Side-chain changes in a nanobody against the putative O-methyltransferase YrrM

The target was the putative O-methyltransferase YrrM from Algoriphagus.

Target sequence: MDSDQTIEVYDLGAGSKKVNSLYRKVADITKYSTSSKKFALLYQFFCLQTPAKTVLELGTCMGITSRYLSLATKGKVYTFEGSENIQNVAIPKHGYTNIDFILGDINKELPLLLEKIQVVDFALIDATHTYEDTIHYFELLLEKVTSTSIIAIGDIYWSKEMNRAWQEIKSHQAVKLSLDFYECGIVFFECPIEKTNYLLAI

Starting nanobody, numbered sequentially along the chain: QWQLVESGGGLVQAGGSLRLSCTASGFDFRSLFSGWYRQTAGNEREWVAFITFSATTVYADSVKGRFTISRDNAKNTVYLQMNSLKPEDTAVYYCATLSIGPEIKLSWGQGTPVTVSS

Computed backbone of the complex, before any changes:
Amino acid sequence: MDSDQTIEVYDLGAGSKKVNSLYRKVADITKYSTSSKKFALLYQFFCLQTPAKTVLELGTCMGITSRYLSLATKGKVYTFEGSENIQNVAIPKHGYTNIDFILGDINKELPLLLEKIQVVDFALIDATHTYEDTIHYFELLLEKVTSTSIIAIGDIYWSKEMNRAWQEIKSHQAVKLSLDFYECGIVFFECPIEKTNYLLAI
Amino acid sequence: QWQLVESGGGLVQAGGSLRLSCTASGFDFRSLFSGWYRQTAGNEREWVAFITFSATTVYADSVKGRFTISRDNAKNTVYLQMNSLKPEDTAVYYCATLSIGPEIKLSWGQGTPVTVSS
């Protein structure tokens, strides 16, 4: 099943210009594009575009995405969950030893982890769904990103708060490219696309 | 109409080779991110090989040294060269491409079956 999506692309070629927002039609995406496995595959796809040595997931939930990320990670996935009951459901039985499950308030636990690591290669923000927490998590992660890092934000149109957070994140000075998949957003800290030659067919 | 078309699958003996192709048809555009996944019946789709904009390649441990991903931007095509095939490589292979053209898309192919007989 196909769906229409709008994607925004920023070209950082000579002179550092934003590429105009590009409309796109997702003609070949299957009807499964909205499933939880679809998003786990999408996050895995972007994780694989990074060095993938240090991967963070803020909001373990049922652990589906954690497992997909662990399969793409060359080092460790650190996944945060505030609920012990939810975390106990998420812990896998299948021997994926590169996932560290961190129980606790992300506002307390994330800074502690960040003191111990040098770089965050990929991070997914998919917890709490408030403006304040989403912005706070993003700002904390920014201290550890590099030009090859990617951050994904889940549920960017879920509420007015989440959409407000998304608009601020995509407009942040450090963000060089943002992709809006409606149900999630992806931001880059160096533009990975070739310059405007791709737009000639328009 | 725009399509992402996989080809090159089929039946092959263990130890043999196949070359899979994933081509965008209907528009001239260039792939930005490309990867291959595979799926067996009753199992989740697993990633196999990826190539980034900078031509960095990554491979799942199960295929390292046997599979090679590459792309030809002039043909809007991504390839997966599969050598020394084993029965456990039997799966439906899917390509995934983030591409830029008249529109920006994350696209999946419909899959191409590969069967490796022992």

All structures and outcomes here were predicted by computation, and none was measured in an experiment.

1. F50->W, in the binder's CDR2, appeared to impair predicted binding severely relative to the starting design, the initial baseline. F50 had rested against F45 and L48 on a target helix. The variant could not be placed on the target with confidence, so its contacts were unknown. The larger indole may have been too bulky for that space.

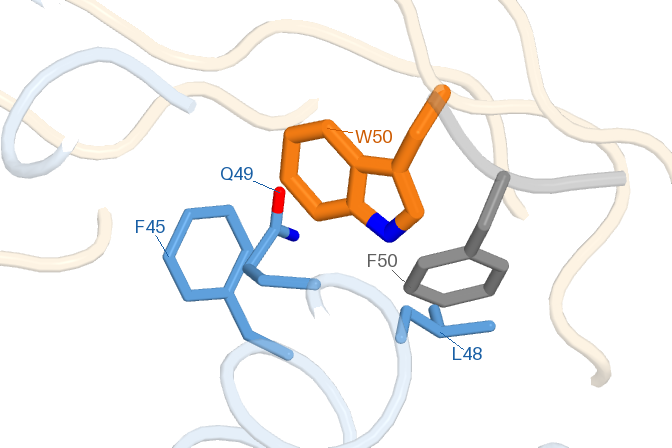
F50->W beside target F45, L48 and Q49, with the old side chain in gray, the new one in orange and target residues in blue. Throughout, dashed lines are the polar contacts of just the one model drawn; the discussion ignores those that don't recur across predictions.

2. With L98->W in CDR3, predicted engagement of the target waned sharply. The leucine had made nonpolar contact with the rings of target F45 and F46, and no reliable arrangement of the complex emerged with tryptophan. A large, rigid ring probably fitted there less easily than a compact aliphatic group.

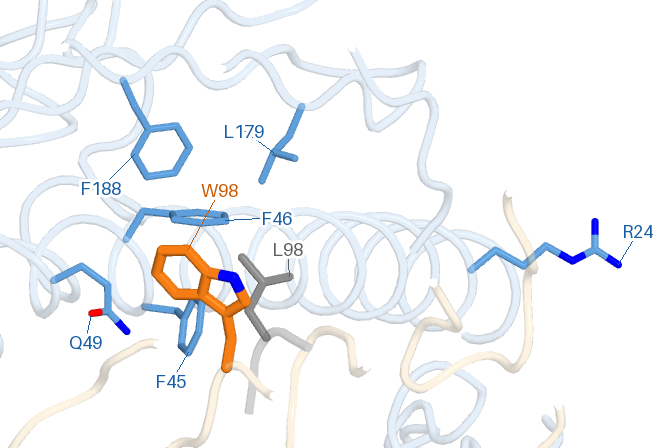
L98->W, with target residues including F45, F46, L179 and F188.

3. F33->H in CDR1 was a large loss for predicted binding. F33 had lain against target F45, Q49, F188 and P192, whereas the variant's position on the target was uncertain. Histidine is smaller and more polar than phenylalanine, and likely a poor match for this mostly hydrophobic patch.

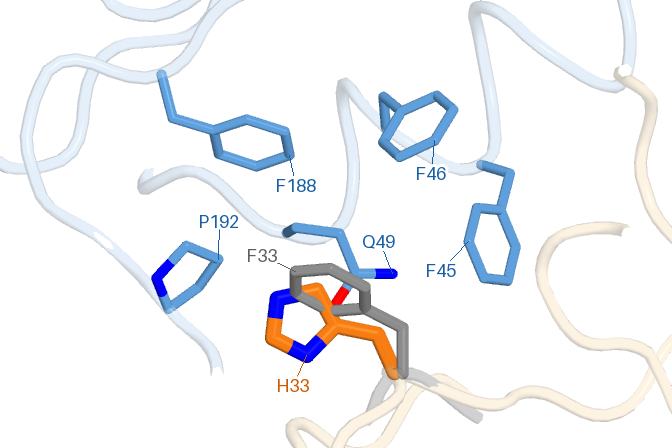
F33->H laid onto the earlier design's pose, near target F45, F46, Q49, F188 and P192.

4. The F53->L variant's predicted affinity for the target decreased greatly. In CDR2, F53 had leaned on the target loop residues P192 and I193, while leucine only grazed Q49, F188 and P192. The binder moved, and its F33 picked up target F46, which apparently did not make up for the reduced contact with the loop. The starting design remained the baseline.

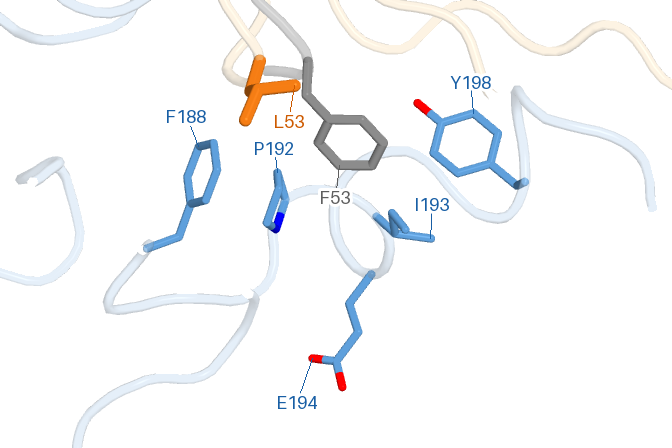
F53->L, with target F188, P192, I193, E194 and Y198.

5. The V58->K variant gained predicted affinity and became the baseline. Valine at this CDR2 position had scarcely reached target L48 and K74. As the binder settled into a different position, lysine lay against L48 and formed hydrogen bonds to the backbone of target L48 and T50. Its chemistry plausibly explained the gain, since the long hydrocarbon stem can cover a leucine while the terminal amine donates to exposed carbonyls near the end of a helix.

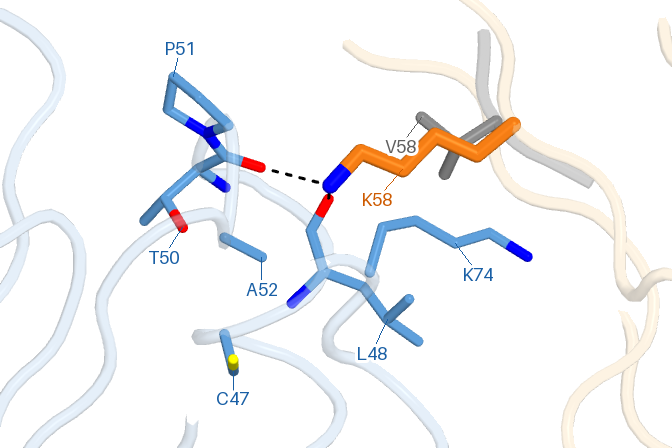
V58->K, with target residues including L48, T50 and K74.

6. F33->Y was evaluated on the K58 baseline, and this binder was predicted to bind far more weakly. Tyrosine retained target F45 and Q49 but lost F188. The binder shifted, separating its L98 from target F46 and bringing its R30 against target N197. The added hydroxyl may have been hard to accommodate among the target's aromatic rings, where it would need both room and a hydrogen-bond partner.

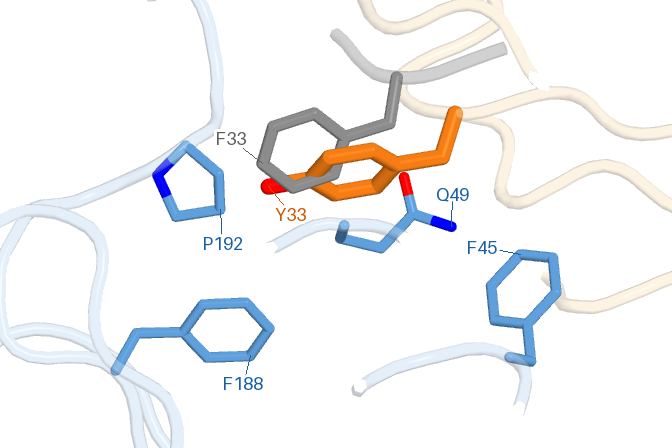
F33->Y, with target F45, Q49, F188 and P192.

7. R30->A in CDR1 appeared to have essentially no effect on predicted binding and was not carried forward. Arginine had only brushed target N197, and alanine had no consistent partner. The binder's position changed, placing its K64 near the like-charged target K74 with no evident net cost. The arginine therefore seemed to contribute little.

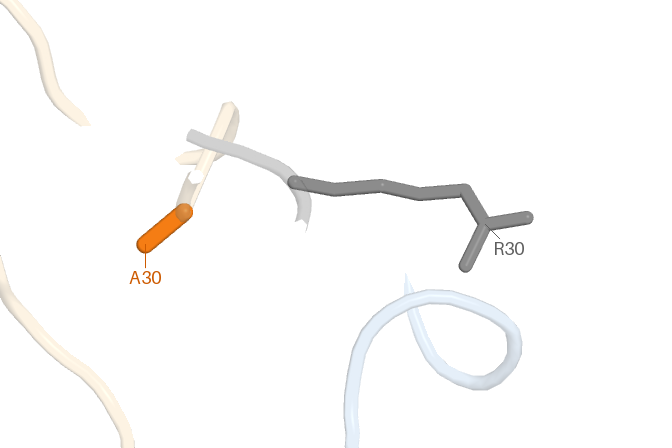
R30->A, with the old binder laid onto the new pose and no target residue close enough to draw.

8. Modelled engagement of the target by the P102->S variant persisted about unchanged, and the baseline kept its proline. Neither residue made lasting contact with the target from this CDR3 position. Replacing proline can loosen a loop, but any such effect did not show in the outcome.

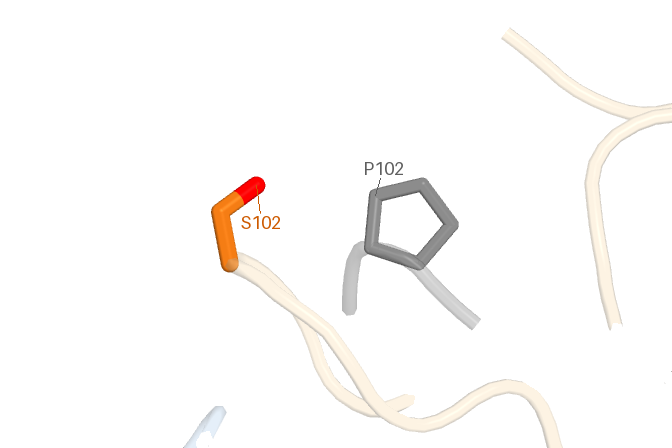
P102->S, with the old binder laid onto the new pose and no target residue within drawing range.

9. F50->V was roughly binding-neutral in the prediction and was not adopted. The shorter side chain still met target L48 but no longer reached F45. The binder repositioned, with its R30 now against target L200 and its framework E44 against target Y68. Those additions may have offset the loss of the ring.

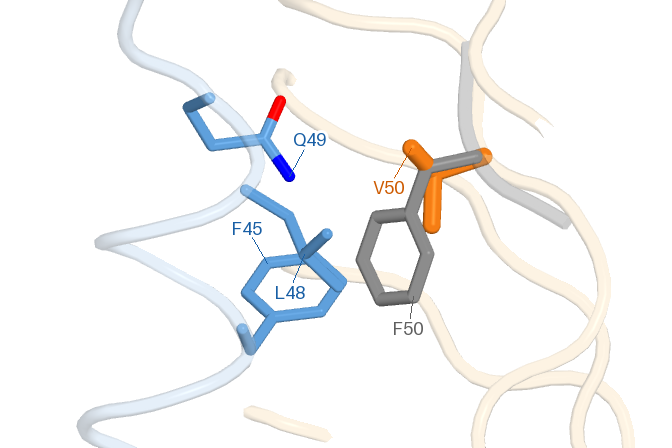
F50->V, with target F45, L48 and Q49.

10. When F53->L was made on the K58 baseline, predicted affinity for the target increased, and the variant became the new baseline. Here F53 had been only marginally in touch with target P192. Leucine sat against that proline, and its backbone formed a hydrogen bond to target Q49. Binder F33 also gained target F46, while framework Y37 and W47 gained target F45 and Q44, respectively. The same change had been very costly in variant 4, which differed only at position 58. K58 had probably reseated the binder so that the ring at 53 was dispensable and a smaller residue allowed a closer fit.

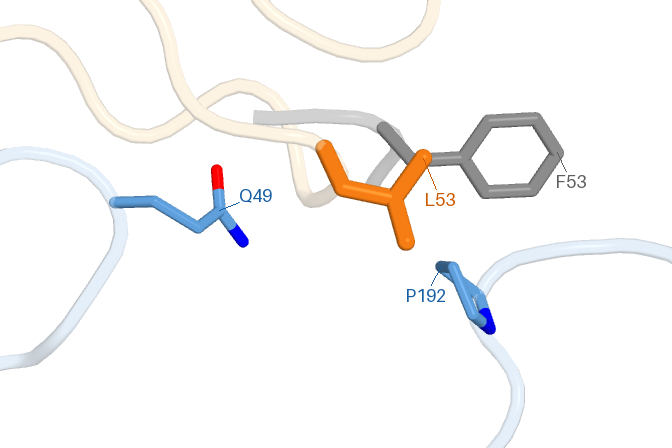
F53->L, with target Q49 and P192.

11. The I100->R variant lost much of the predicted affinity of the baseline, which now carried K58 and L53. In CDR3, isoleucine had contacted target I193, whereas arginine lay against target Y198. The binder moved, its L53 lost the backbone hydrogen bond to target Q49, and its I104 left target L177. A salt bridge from binder E44 to target R67 and a contact between L53 and target I193 did not compensate. A long, charged residue seemed ill suited to replace this hydrophobic contact.

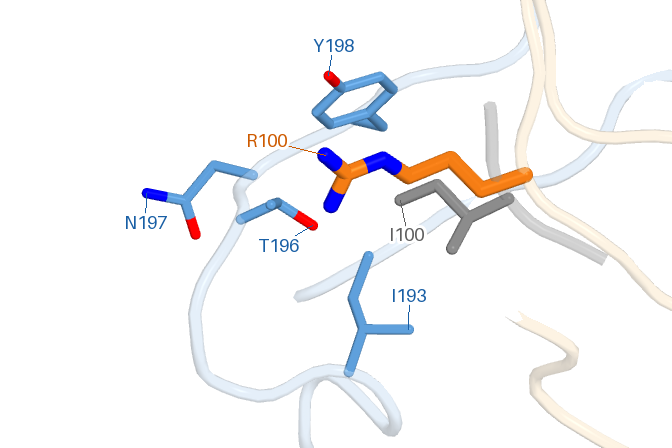
I100->R, with target I193, T196, N197 and Y198.

12. F50->M was evaluated, and this binder was predicted to bind far more weakly than the baseline. Methionine touched the same target residues as phenylalanine, F45, L48 and Q49, so the local partners did not explain the result. Elsewhere, binder F33 lost target F46, and the hydrogen bond from the L53 backbone to target Q49 disappeared. The flexible chain may have supported these neighboring interactions less well than a flat ring.

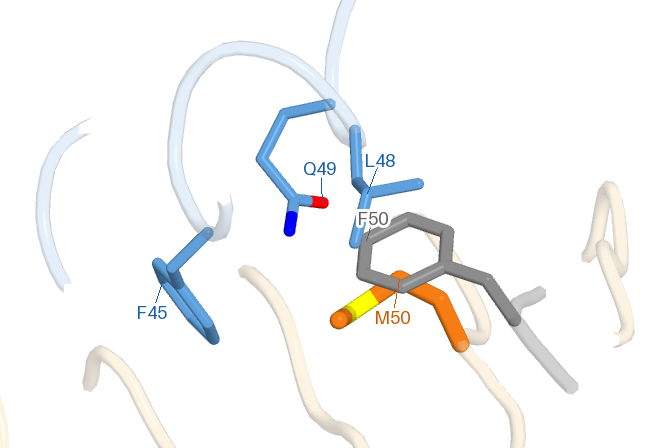
F50->M, with target F45, L48 and Q49.

13. F33->Y, now made alongside L53, again appeared to impair predicted binding severely. Tyrosine kept target F45 and Q49 but gave up F46 and F188. In the shifted complex, binder W47 gained packing against target L71, but L53 lost its hydrogen bond to target Q49 and I104 parted from target L177. Together with the histidine result, this suggested that the patch disfavored polar groups on the ring.

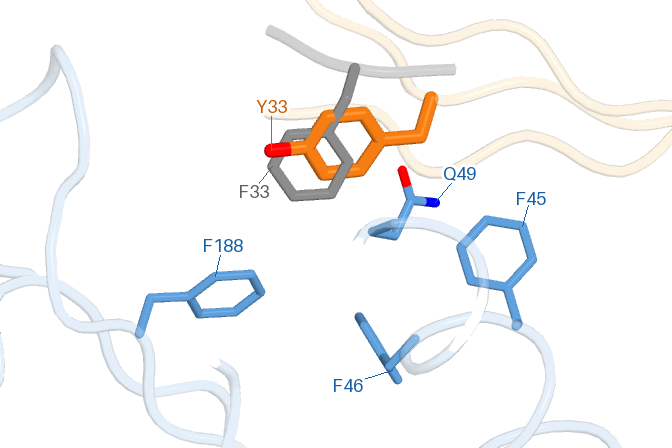
F33->Y, with target F45, F46, Q49 and F188.

14. With F50->V on the current baseline, predicted engagement of the target waned. Valine held on to target L48 alone, losing F45 and Q49, and as the binder moved its F33 came away from target F188. The added contacts seen in variant 9 did not appear as gains here. The ring at 50 thus seemed to matter more once L53 was present, although valine cost less than methionine had.

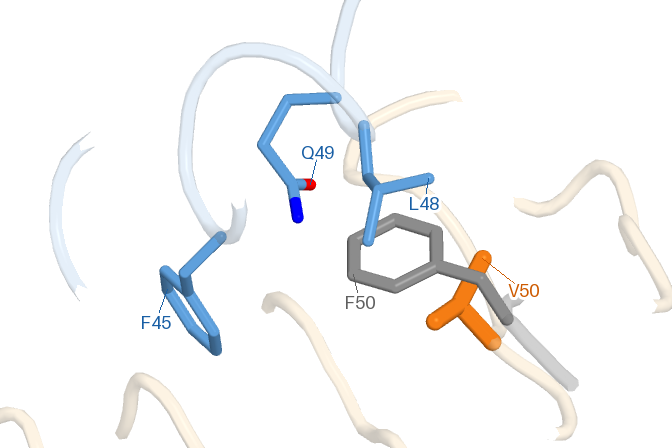
F50->V, shown beside target F45, L48 and Q49.

15. K58->S was a large loss for predicted binding. Lysine had covered target L48 and bonded to the backbone of L48 and T50, and the serine variant yielded no trustworthy model of the complex. Serine can donate a hydrogen bond, but it was probably too short to reach the same partners and offered little nonpolar surface.

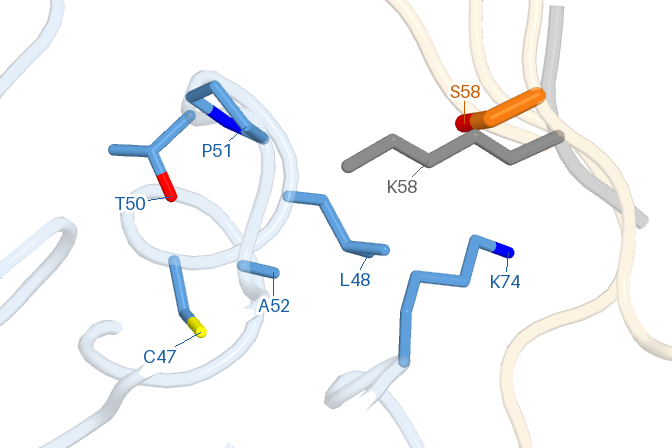
K58->S, with target residues including L48, T50 and K74.

16. The L53->N variant's predicted affinity for the target was maintained, and leucine stayed in the baseline. Asparagine preserved the backbone hydrogen bond to target Q49 and added one from its side chain, while giving up the packing against P192. Binder W47 lost its contact with target Q44 and its hydrogen bond to the backbone of target L71. The new polar interaction may have roughly balanced these losses.

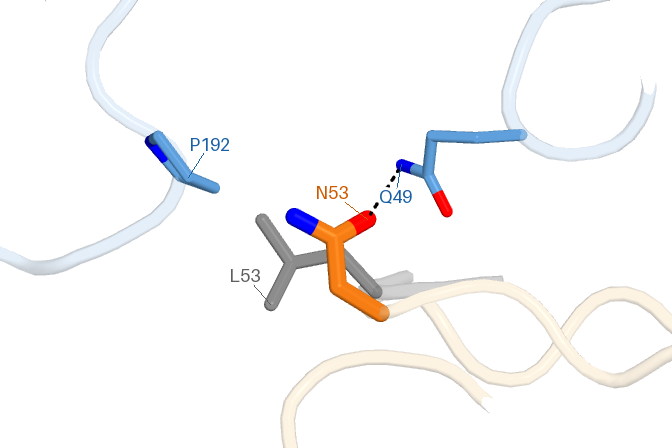
L53->N, with target Q49 and P192.

17. The K58->Y variant lost a great deal of predicted affinity and was set aside. Where lysine had engaged target L48 and the backbone of L48 and T50, no dependable contacts could be assigned to tyrosine because the binder's placement was uncertain. Tyrosine has length and a hydrogen-bond donor, but its rigid, uncharged ring presumably could not reproduce the fit of a flexible chain tipped with an amine.

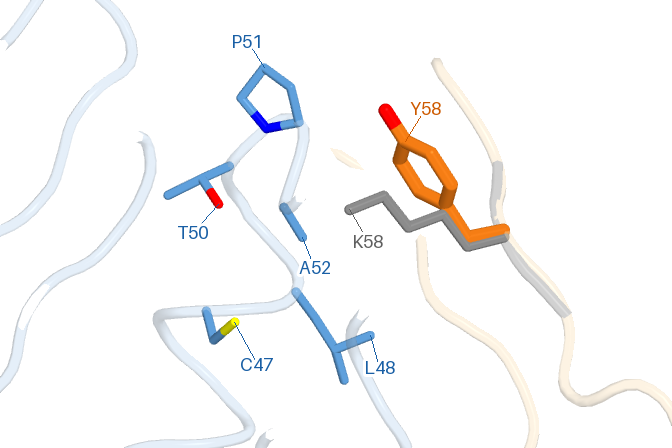
K58->Y laid onto the earlier design's pose, near target C47, L48, T50, P51 and A52.

The best design overall was variant 10, carrying V58->K and F53->L. It was predicted to bind far better than the starting nanobody, and its interface was modelled with confidence.

Final sequence: QWQLVESGGGLVQAGGSLRLSCTASGFDFRSLFSGWYRQTAGNEREWVAFITLSATTKYADSVKGRFTISRDNAKNTVYLQMNSLKPEDTAVYYCATLSIGPEIKLSWGQGTPVTVSS

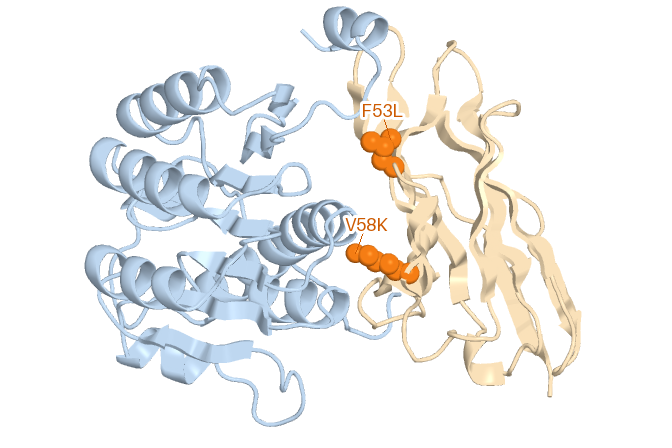
The whole final complex, with the target in pale blue, the binder in pale orange and the side chains that differ from the start as orange spheres.

The predictions favored a binder that surrounded the target's helical F45 and its neighbors with well-fitted, largely hydrophobic side chains. Binder F33, Y37, F50, A96, L98 and L106 all touched F45. CDR3 extended that surface, with I100 on target I193 and I104 on target L177, L179 and A201. In the framework, W47 met target Q44, L48 and the L71 backbone, and E44 formed a salt bridge with target K37. Of these binder positions, only 33, 50, 98 and 100 were varied, and they favored phenylalanine at 33 and 50, leucine at 98 and isoleucine at 100.

In CDR2, the predictions favored lysine at 58, which reached the backbone of target L48 and T50. With that lysine present, leucine and asparagine served about equally at 53, both with a backbone hydrogen bond to target Q49. The changes to avoid, by these predictions, were polar rings at 33, tryptophan at 50 or 98, methionine at 50, arginine at 100, and serine or tyrosine at 58. Leucine at 53 was disfavored without K58, as was valine at 50 once L53 was in place, while the peripheral positions 30 and 102 tolerated the small residues tried there.